The target is a PDZ domain-containing protein from unclassified Actinomycetes, and the sequence used here may be just one domain of it. The site is a helix and its neighbouring loops, where hydrophobic side chains lie among charged and polar ones.

Target sequence: MGISVDTQFTGTGALISSESTGITPGGPADKAGLRKGDIIISLDGTEIENSDELIVVIRSKNIGDKVKVKFKRNNITREVDVVLAASKK

The starting design is a helical minibinder of 89 residues: SEAEVAAIRQFYDVVPALLEAHGLPPSPENLVSILTRNARALARLLRELQRRSGISPERLRERFARKYRISPETARAAFAKVFEELRKQ

Backbone model:
């Protein structure tokens, strides 16, 4: 998916890390408009309560899948579609 | 079978990803903890893989034990909560 999550985040959802690797440049998340500091709260209708749950749920998706991502930015809920691509990992 | 091998690999990608996100080595203690804390999400993933491939959860646990060189007892402990969550379906 091209993101790194902040495992120290204690709020609800999965916080995209503010570190330099939070968004992989040119990756699926970058192309879809996700940014460092976004808090992911749902994938394809599956609620995401923490960073570990995001890691598990993403691994259930296939390359080429179009995944509907709900997230909060500046405390406003937004949605984007992310098209998953092959990762080097 | 090829379907079972693919399912095993997809499930196995999750555990290293979770450990890496927390900076943890794959010690027996960390394997038990990571699987137990994520049991609900892992059970959903395992159910989906079972649907796609017909893989036996017990066979996946056995393969996991060999991969990480842990005892059958430790493997049963690591998967106990996952299997409990899987049965709630």
């Amino acid at each position: 998916m091209g993101i790194s999550v902040d495992t120290q985040f204690t709020g609800t959802g999965a916080l995209i890390s503010s570190e330099s690797t939070g968004i992989t440049p040119g990756g699926p998340a970058d192309k879809a408009g996700l940014r460092k500091g976004d808090i992911i709260i749902s994938l394809d209708g599956t609620e995401i309560e923490n960073s570990d749950e995001l890691i598990v749920v993403i691994r259930s998706k296939n390359i080429g899948d179009k995944v509907k991502v709900k997230f909060k930015r500046n405390n406003i809920t937004r949605e984007v579609d992310v098209v998953l691509a092959a990762s080097k990992k | 079978s090829e379907a079972e091998v693919a399912a095993i690999r997809q499930f196995y990608d999750v555990v290293p990803a979770l450990l890496e996100a927390h900076g943890l080595p794959p010690s027996p203690e960390n394997l038990v903890s990571i699987l137990t804390r994520n049991a609900r999400a892992l059970a959903r993933l395992l159910r989906e893989l079972q649907r796609r491939s017909g893989i036996s959860p017990e066979r996946l646990r056995e393969r996991f034990a060999r991969k990480y060189r842990i005892s059958p007892e430790t493997a049963r402990a690591a998967f106990a909560k996952v299997f409990e969550e899987l049965r709630k379906q």

Nothing here comes from experimental measurement: structures and effects on binding are all computational predictions.

The target's helix presents I55 and V56, with the acidic D52 and E53 toward one end and R59 and S60 toward the other. Its loops add V5, T7, E47, E49, K61 and N62. The binder faces this surface with its first two helices. Each trial changes the parent sequence, meaning the best design so far, and is compared with it.

## Trial 1: Q10Y and A17W

Both changes put aromatic rings on the binder's first helix. Q10 hydrogen-bonds to the backbone of the target's R59, while A17 only grazes the target's I55 and R59. Predicted affinity decreases, and the parent sequence stays. The complex cannot be modelled with confidence, so the new contacts are unknown, though two large rings near R59 may be too crowded.

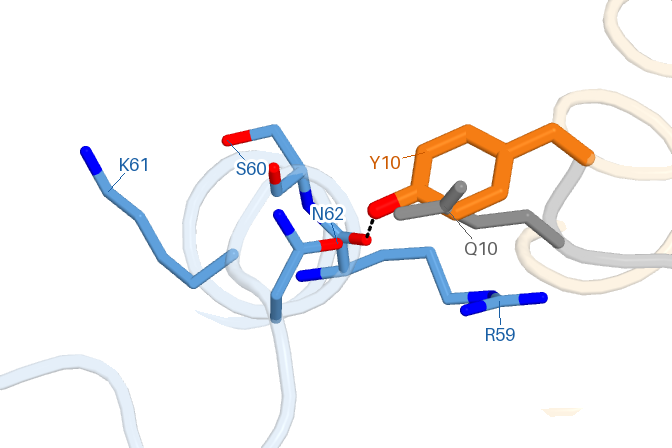
Q10Y beside the target's R59, S60, K61 and N62, with the old side chain gray, the new one orange and target residues blue. The close-ups each come from a single predicted structure, whose polar contacts are dashed; only those that persist from model to model count as bonds in the text.

## Trial 2: H22S and T36S

The binder's H22 rests against the target's T7 and D52 and hydrogen-bonds to D52. T36 has no lasting contact with the target. With serine at both positions, computed binding goes down, and the pair is dropped. S22 hardly reaches D52, and S36 stays out of contact. Serine can form hydrogen bonds, but it is probably too short to replace histidine here.

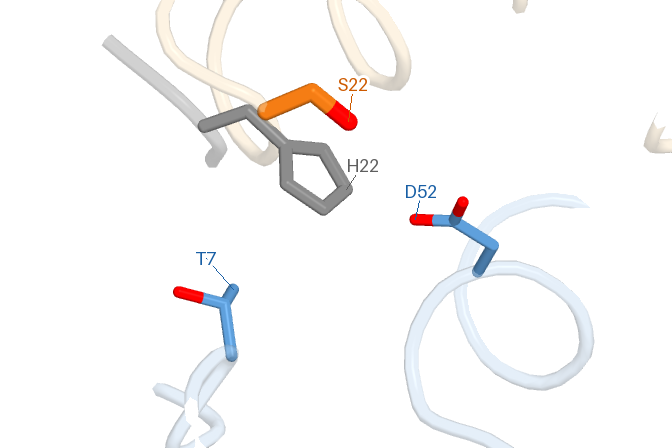
H22S with the target's T7 and D52.

## Trial 3: A21L and L45F

On the first helix, A21 just brushes the target's T7 and I55. On the second, L45 lies against the target's V56 and S60. Enlarging both is predicted to strengthen binding, and this design becomes the parent sequence.

L21 now reaches the target's V5, T7, S51 and D52, although the binder's H22 loses its contact with T7. F45 keeps V56 and S60 and adds R59. The larger hydrophobic side chains likely bury more surface at both ends of the site, but their contributions cannot be separated.

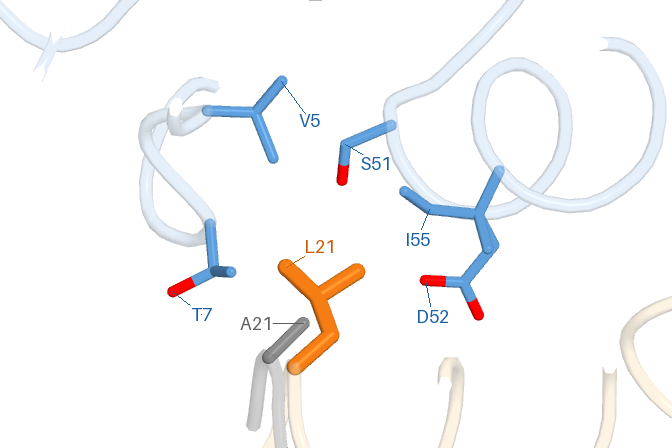
A21L among the target's V5, T7, S51, D52 and I55.

## Trial 4: V14A and P16E

The binder's V14 sits against the target's V56 and R59, whereas P16 makes no regular contact. The variant is predicted to bind better, so both changes are carried forward.

A14 touches only R59, E16 remains off the interface, and a salt bridge from the binder's R37 to the target's D52 is lost. The contacts do not explain the gain. Alanine may let the helix settle more comfortably, or removing proline, which disrupts backbone hydrogen bonding, may steady it.

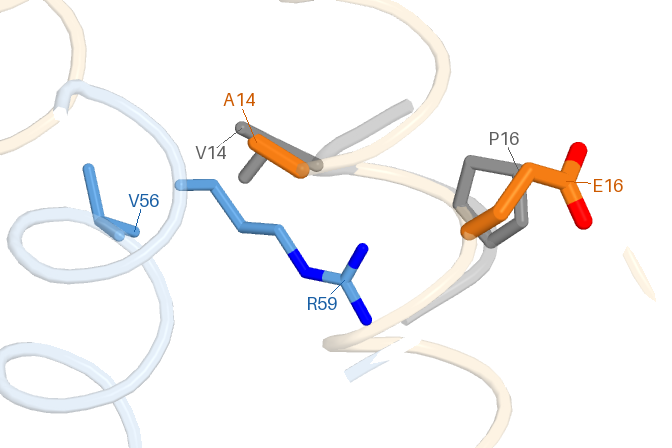
V14A and P16E with the target's V56 and R59.

## Trial 5: A17T and R40K

A17 makes only glancing contact with the target's I55 and R59, and R40 forms a salt bridge with the target's E49. Together the changes are predicted to weaken binding and are not kept.

T17 packs against I55 and R59 and hydrogen-bonds to R59, but K40 has no consistent partner. Lysine preserves the charge without arginine's broad guanidinium group, and the lost salt bridge may outweigh the new contacts. Threonine's poorer fit to helices could also contribute.

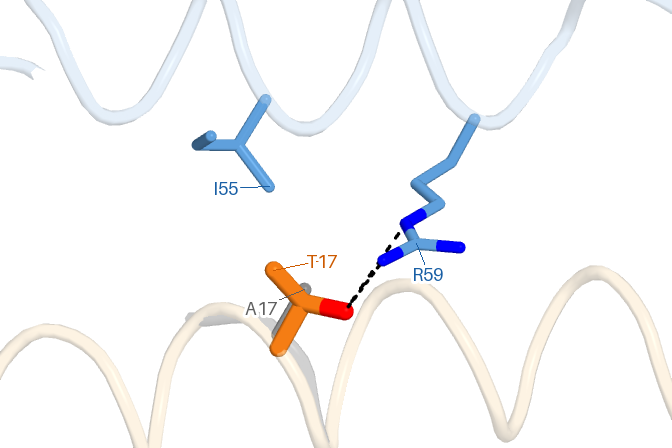
A17T next to the target's I55 and R59.

## Trial 6: Q10E, L21K and F45L

In the parent sequence, Q10 hydrogen-bonds to the target's backbone at R59 and K61. L21 covers the target's V5, T7 and S51, and F45 covers V56 and S60. Computed binding goes down sharply, and all three changes are discarded.

E10 merely leans on R59, K21 shifts to I55, and L45 touches V56, R59 and S60. The binder also loses A14's contact with R59 and N38's hydrogen bond to D52. Glutamate cannot donate a hydrogen bond to a backbone carbonyl as glutamine can, and lysine brings charge to a spot leucine had covered. Either could be costly, as could losing the ring.

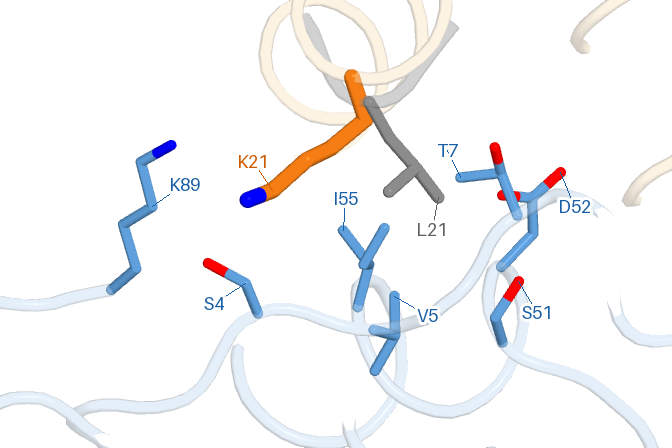
L21K with nearby target residues, including V5, T7, S51, D52 and I55.

## Trial 7: L18M and L42S

These two binder leucines meet the middle of the site: L18 contacts the target's D52, I55 and V56, and L42 contacts V56. The variant is expected to be a much weaker binder and is set aside. M18 holds D52 and V56 but loses I55, while S42 scarcely meets V56. A small polar residue at 42 probably leaves the hydrophobic centre underfilled, though methionine may share the blame.

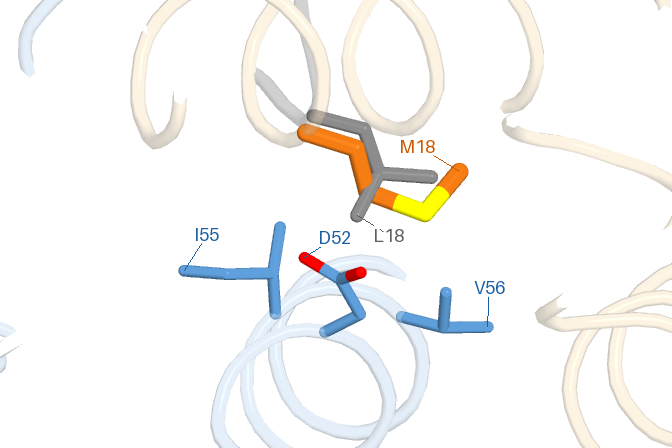
L18M against the target's D52, I55 and V56.

## Trial 8: E20R and R52F

The binder's E20 has no stable target contact, and its R52 now hydrogen-bonds to the target's N62. Predicted affinity decreases, leaving the parent sequence in place.

R20 puts a positive charge near the target's R59, F52 finds no partner, and the binder's Q10 loses its bond to the R59 backbone. Charge repulsion and the missing hydrogen bonds are both plausible causes.

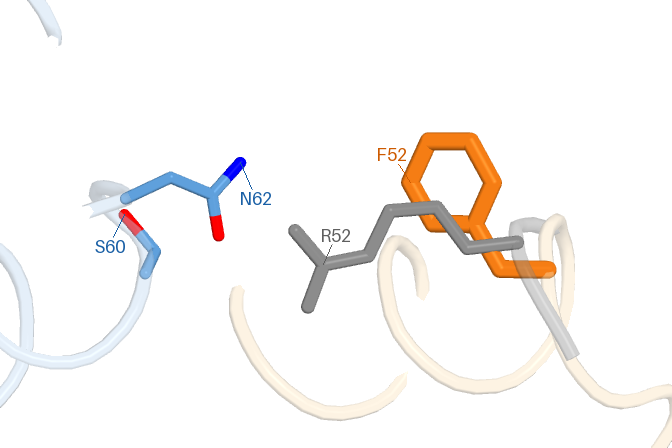
The binder's R52F with the target's S60 and N62.

## Trial 9: R40V and F45Y

R40 pairs with the target's E49, and F45 rests on the target's V56 and S60. This design is predicted to bind far worse and goes no further.

V40 is out of contact, while Y45 touches V56, R59 and S60. The binder's R37 regains its salt bridge with D52, but Q10 loses its bond to the R59 backbone and A14 its packing on R59. Removing the charge at 40 probably hurts, and tyrosine's hydroxyl may disturb the arrangement around R59.

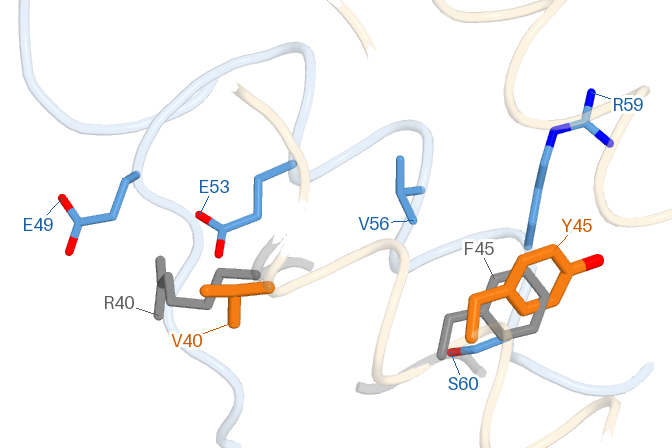
F45Y and R40V with the target's E49, E53, V56, R59 and S60.

## Trial 10: A14D and A41G

Both binder alanines touch the target, A14 at R59 and A41 at V56. Replacing them is predicted to weaken binding greatly, so both stay. No reliable pose emerges. Aspartate might seem a natural partner for R59, but partly burying a charge is costly, and glycine removes the methyl group facing V56. Both replacements also tend to destabilise helices.

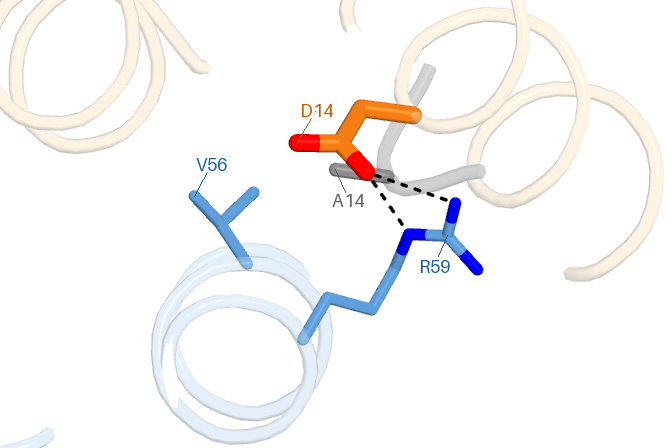
A14D near the target's V56 and R59.

## Trial 11: A14L and F45L

Leucine replaces A14, which touches the target's R59, and F45, which touches the target's V56 and S60. Computed binding goes down steeply, and the parent sequence is retained. The placement of the binder is again uncertain. The starting design could be posed with L45, so crowding at 14 is a reasonable suspect, perhaps compounded by losing the ring.

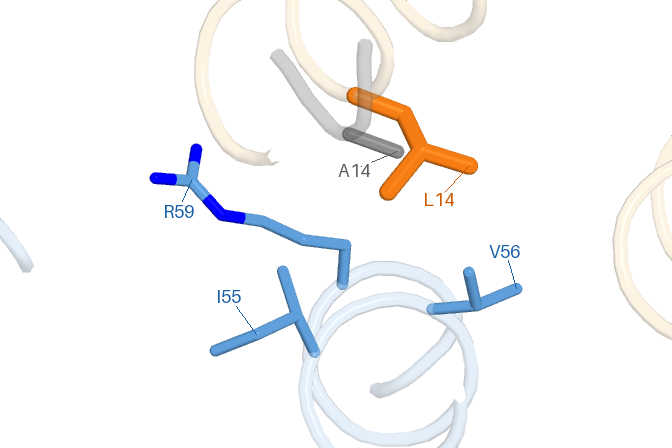
A14L with the target's I55, V56 and R59.

## Trial 12: Q10W and F45E

Q10 bonds to the target's backbone at R59 and K61, and F45 shields the target's V56 and S60. Predicted affinity decreases greatly, and neither change is adopted.

W10 spreads over V56, R59 and S60, while E45 touches the target's residue 57 and hydrogen-bonds to S60. The binder's A41 and R44 gain contacts with E53 and T46, but its A14, L21 and R52 lose theirs with R59, V5 and N62. The interface seems to shift, and tryptophan's extra packing apparently cannot offset the lost backbone bonds and a charge in place of phenylalanine.

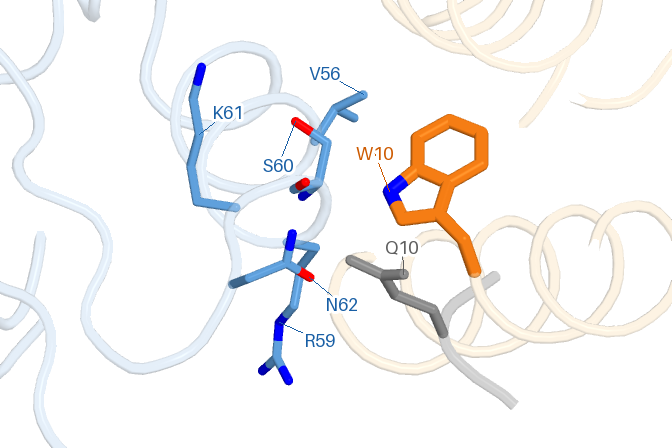
Q10W with the target's V56, R59, S60, K61 and N62.

## Trial 13: L21T, N38H and F45Q

L21 contacts the target's V5, T7 and S51, N38 packs against and hydrogen-bonds to D52, and F45 contacts V56 and S60. The resulting design is expected to be a far weaker binder and is abandoned. There is no trustworthy pose to inspect. Making both hydrophobic contacts polar may remove too much packing, and histidine may be too bulky at 38.

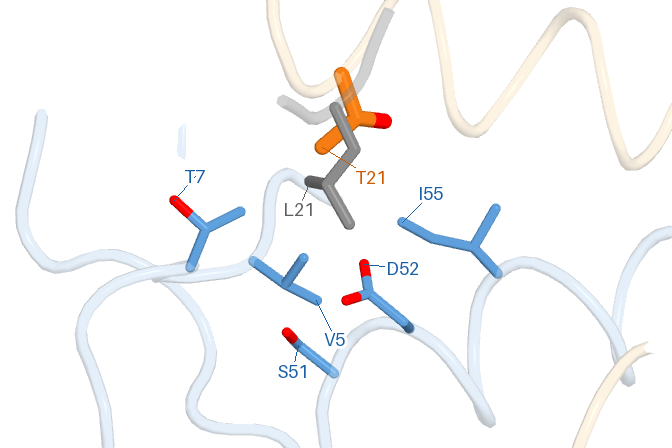
L21T with the target's V5, T7, S51, D52 and I55.

## Trial 14: R9L and E62D

Neither R9, on the binder's first helix, nor E62, on its third, maintains contact with the target. Computed binding goes up, and this becomes the parent sequence.

The new residues also stay off the interface. However, the binder's D13 gains a salt bridge with the target's R59, and A17 now packs against that arginine. The effect appears indirect: R9 lies one helical turn from D13, and removing its charge may free D13 to pair with the target. A role for E62D cannot be excluded.

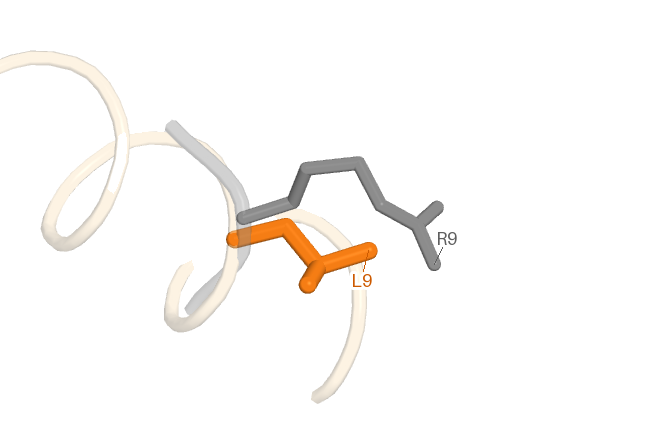
R9L, with no target residue close enough to be drawn.

## Trial 15: Q10Y and L42M

Q10 still bonds to the target's backbone at R59 and K61, and L42 sits on the target's V56. The pair is predicted to bind worse and is left behind.

Y10 hydrogen-bonds to the target's N62 instead, M42 keeps V56, and the binder's R44 picks up T46. Since the contact at 42 survives, the likelier explanation is that a bond to N62 poorly replaces glutamine's hold on the backbone.

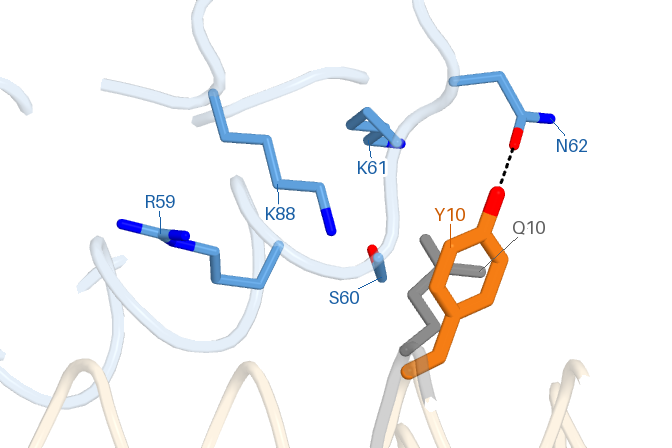
Q10Y near the target's R59, S60, K61, N62 and K88.

## Trial 16: N38A, A43G and Y68F

The binder's N38 packs against the target's D52 and hydrogen-bonds to it. A43 and Y68 have no persistent target contacts. Predicted affinity increases, and all three changes enter the parent sequence.

A38 only skims D52 and V56, G43 and F68 remain out of contact, and the binder's H22 stops packing on D52. In exchange, the binder's R37 forms a salt bridge with D52, and R40 hydrogen-bonds to the backbone of the target's E47. A smaller residue at 38 may let these arginines approach the acidic patch, although the other changes could help by adjusting the fold.

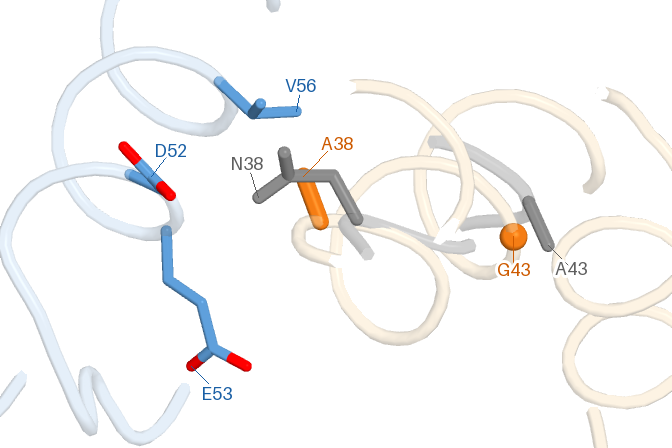
N38A and A43G with the target's D52, E53 and V56.

## Trial 17: Q10Y and R40V

Q10 now bonds to the target's backbone at R59 and S60. R40 forms salt bridges with the target's E47, E49 and E53, packs against E49 and bonds to the E47 backbone. Computed binding goes down a long way, and both changes are rejected.

Y10 again turns to N62, while V40 barely reaches E53. The drop exceeds that with Q10Y and L42M, which suggests that the arginine's network is valuable, although the parent sequences differ.

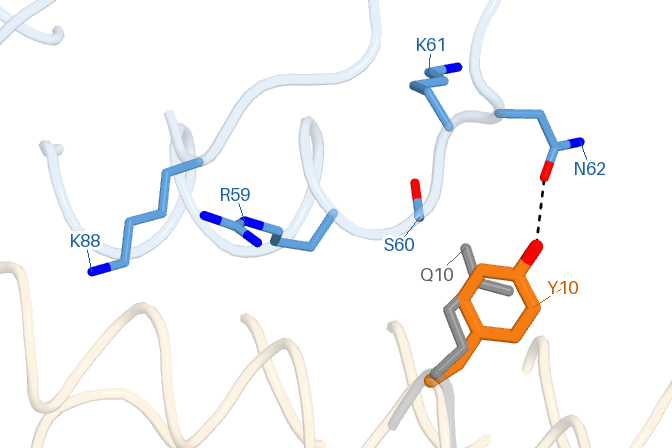
Q10Y with the target's R59, S60, K61, N62 and K88.

## Trial 18: G23N and S33D

G23 lies in a binder loop and S33 in the second helix, both without regular target contact. Predicted affinity is essentially unchanged, so the parent sequence stands. N23 and D33 do not engage the target either, which fits the lack of effect.

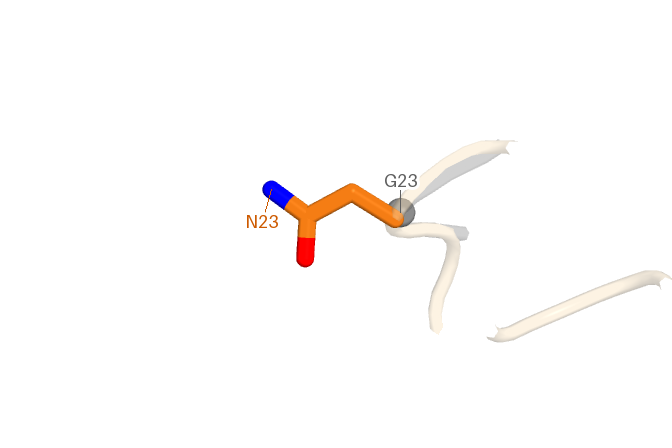
G23N, with no target residue near enough to show.

## Trial 19: L18Q, L21A and L42I

L18 contacts the target's D52, I55 and V56, L21 contacts V5, T7 and S51, and L42 contacts V56. The variant is predicted to bind about as well as the parent sequence, which is kept.

Q18 preserves leucine's contacts and adds a hydrogen bond to D52, and I42 stays on V56. A21 only brushes T7 and I55, but the binder's H22 packs against T7 and D52 again, and A14 against R59. These gains may balance the lost packing at 21, so that leucine appears replaceable in this combination.

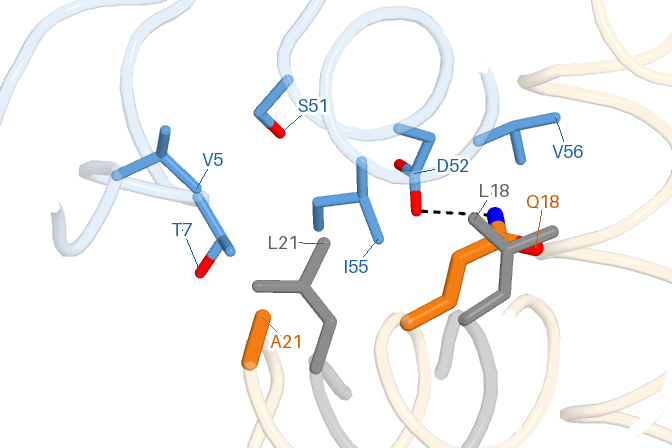
L18Q and L21A with the target's V5, T7, S51, D52, I55 and V56.

## The final design

The best design comes from trial 16 and carries R9L, V14A, P16E, A21L, N38A, A43G, L45F, E62D and Y68F. It is predicted to bind far better than the starting design, and its interface is modelled with confidence.

Final sequence: SEAEVAAILQFYDAVEALLELHGLPPSPENLVSILTRAARALGRFLRELQRRSGISPERLRDRFARKFRISPETARAAFAKVFEELRKQ

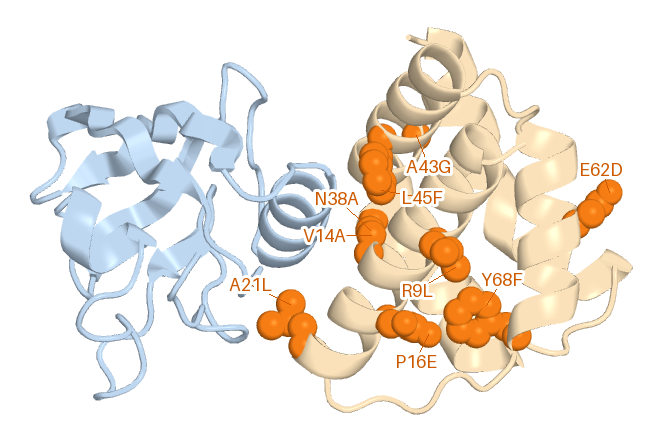
The whole final complex, with the target pale blue, the binder pale orange and side chains that differ from the start as orange spheres.

## What the target wants

Every trial combines changes, so preferences at single positions are inferences. The predictions favor a hydrophobic centre around the target's V56, supplied by the binder's L18, A41, L42 and F45. Every variant that replaces F45 has much lower predicted affinity. Leucine at 21 extends the packing to the target's V5 and T7, though alanine is tolerated there alongside Q18 and I42.

At the acidic end, the predictions favor arginine at binder position 40 for the target's E47, E49 and E53. The binder's R37 and H22 serve D52, with a small residue at 38. At the other end, they favor glutamine at 10 for the backbone around the target's R59, aspartate at 13 for its charge, and alanines at 14 and 17 beside it.

The changes to avoid, on these predictions, are aromatic or acidic residues at binder position 10, bulk or charge at 14, lysine or threonine at 21, serine at 22 or 42, and lysine or valine at 40. Added positive charge near the target's R59 also looks unfavorable.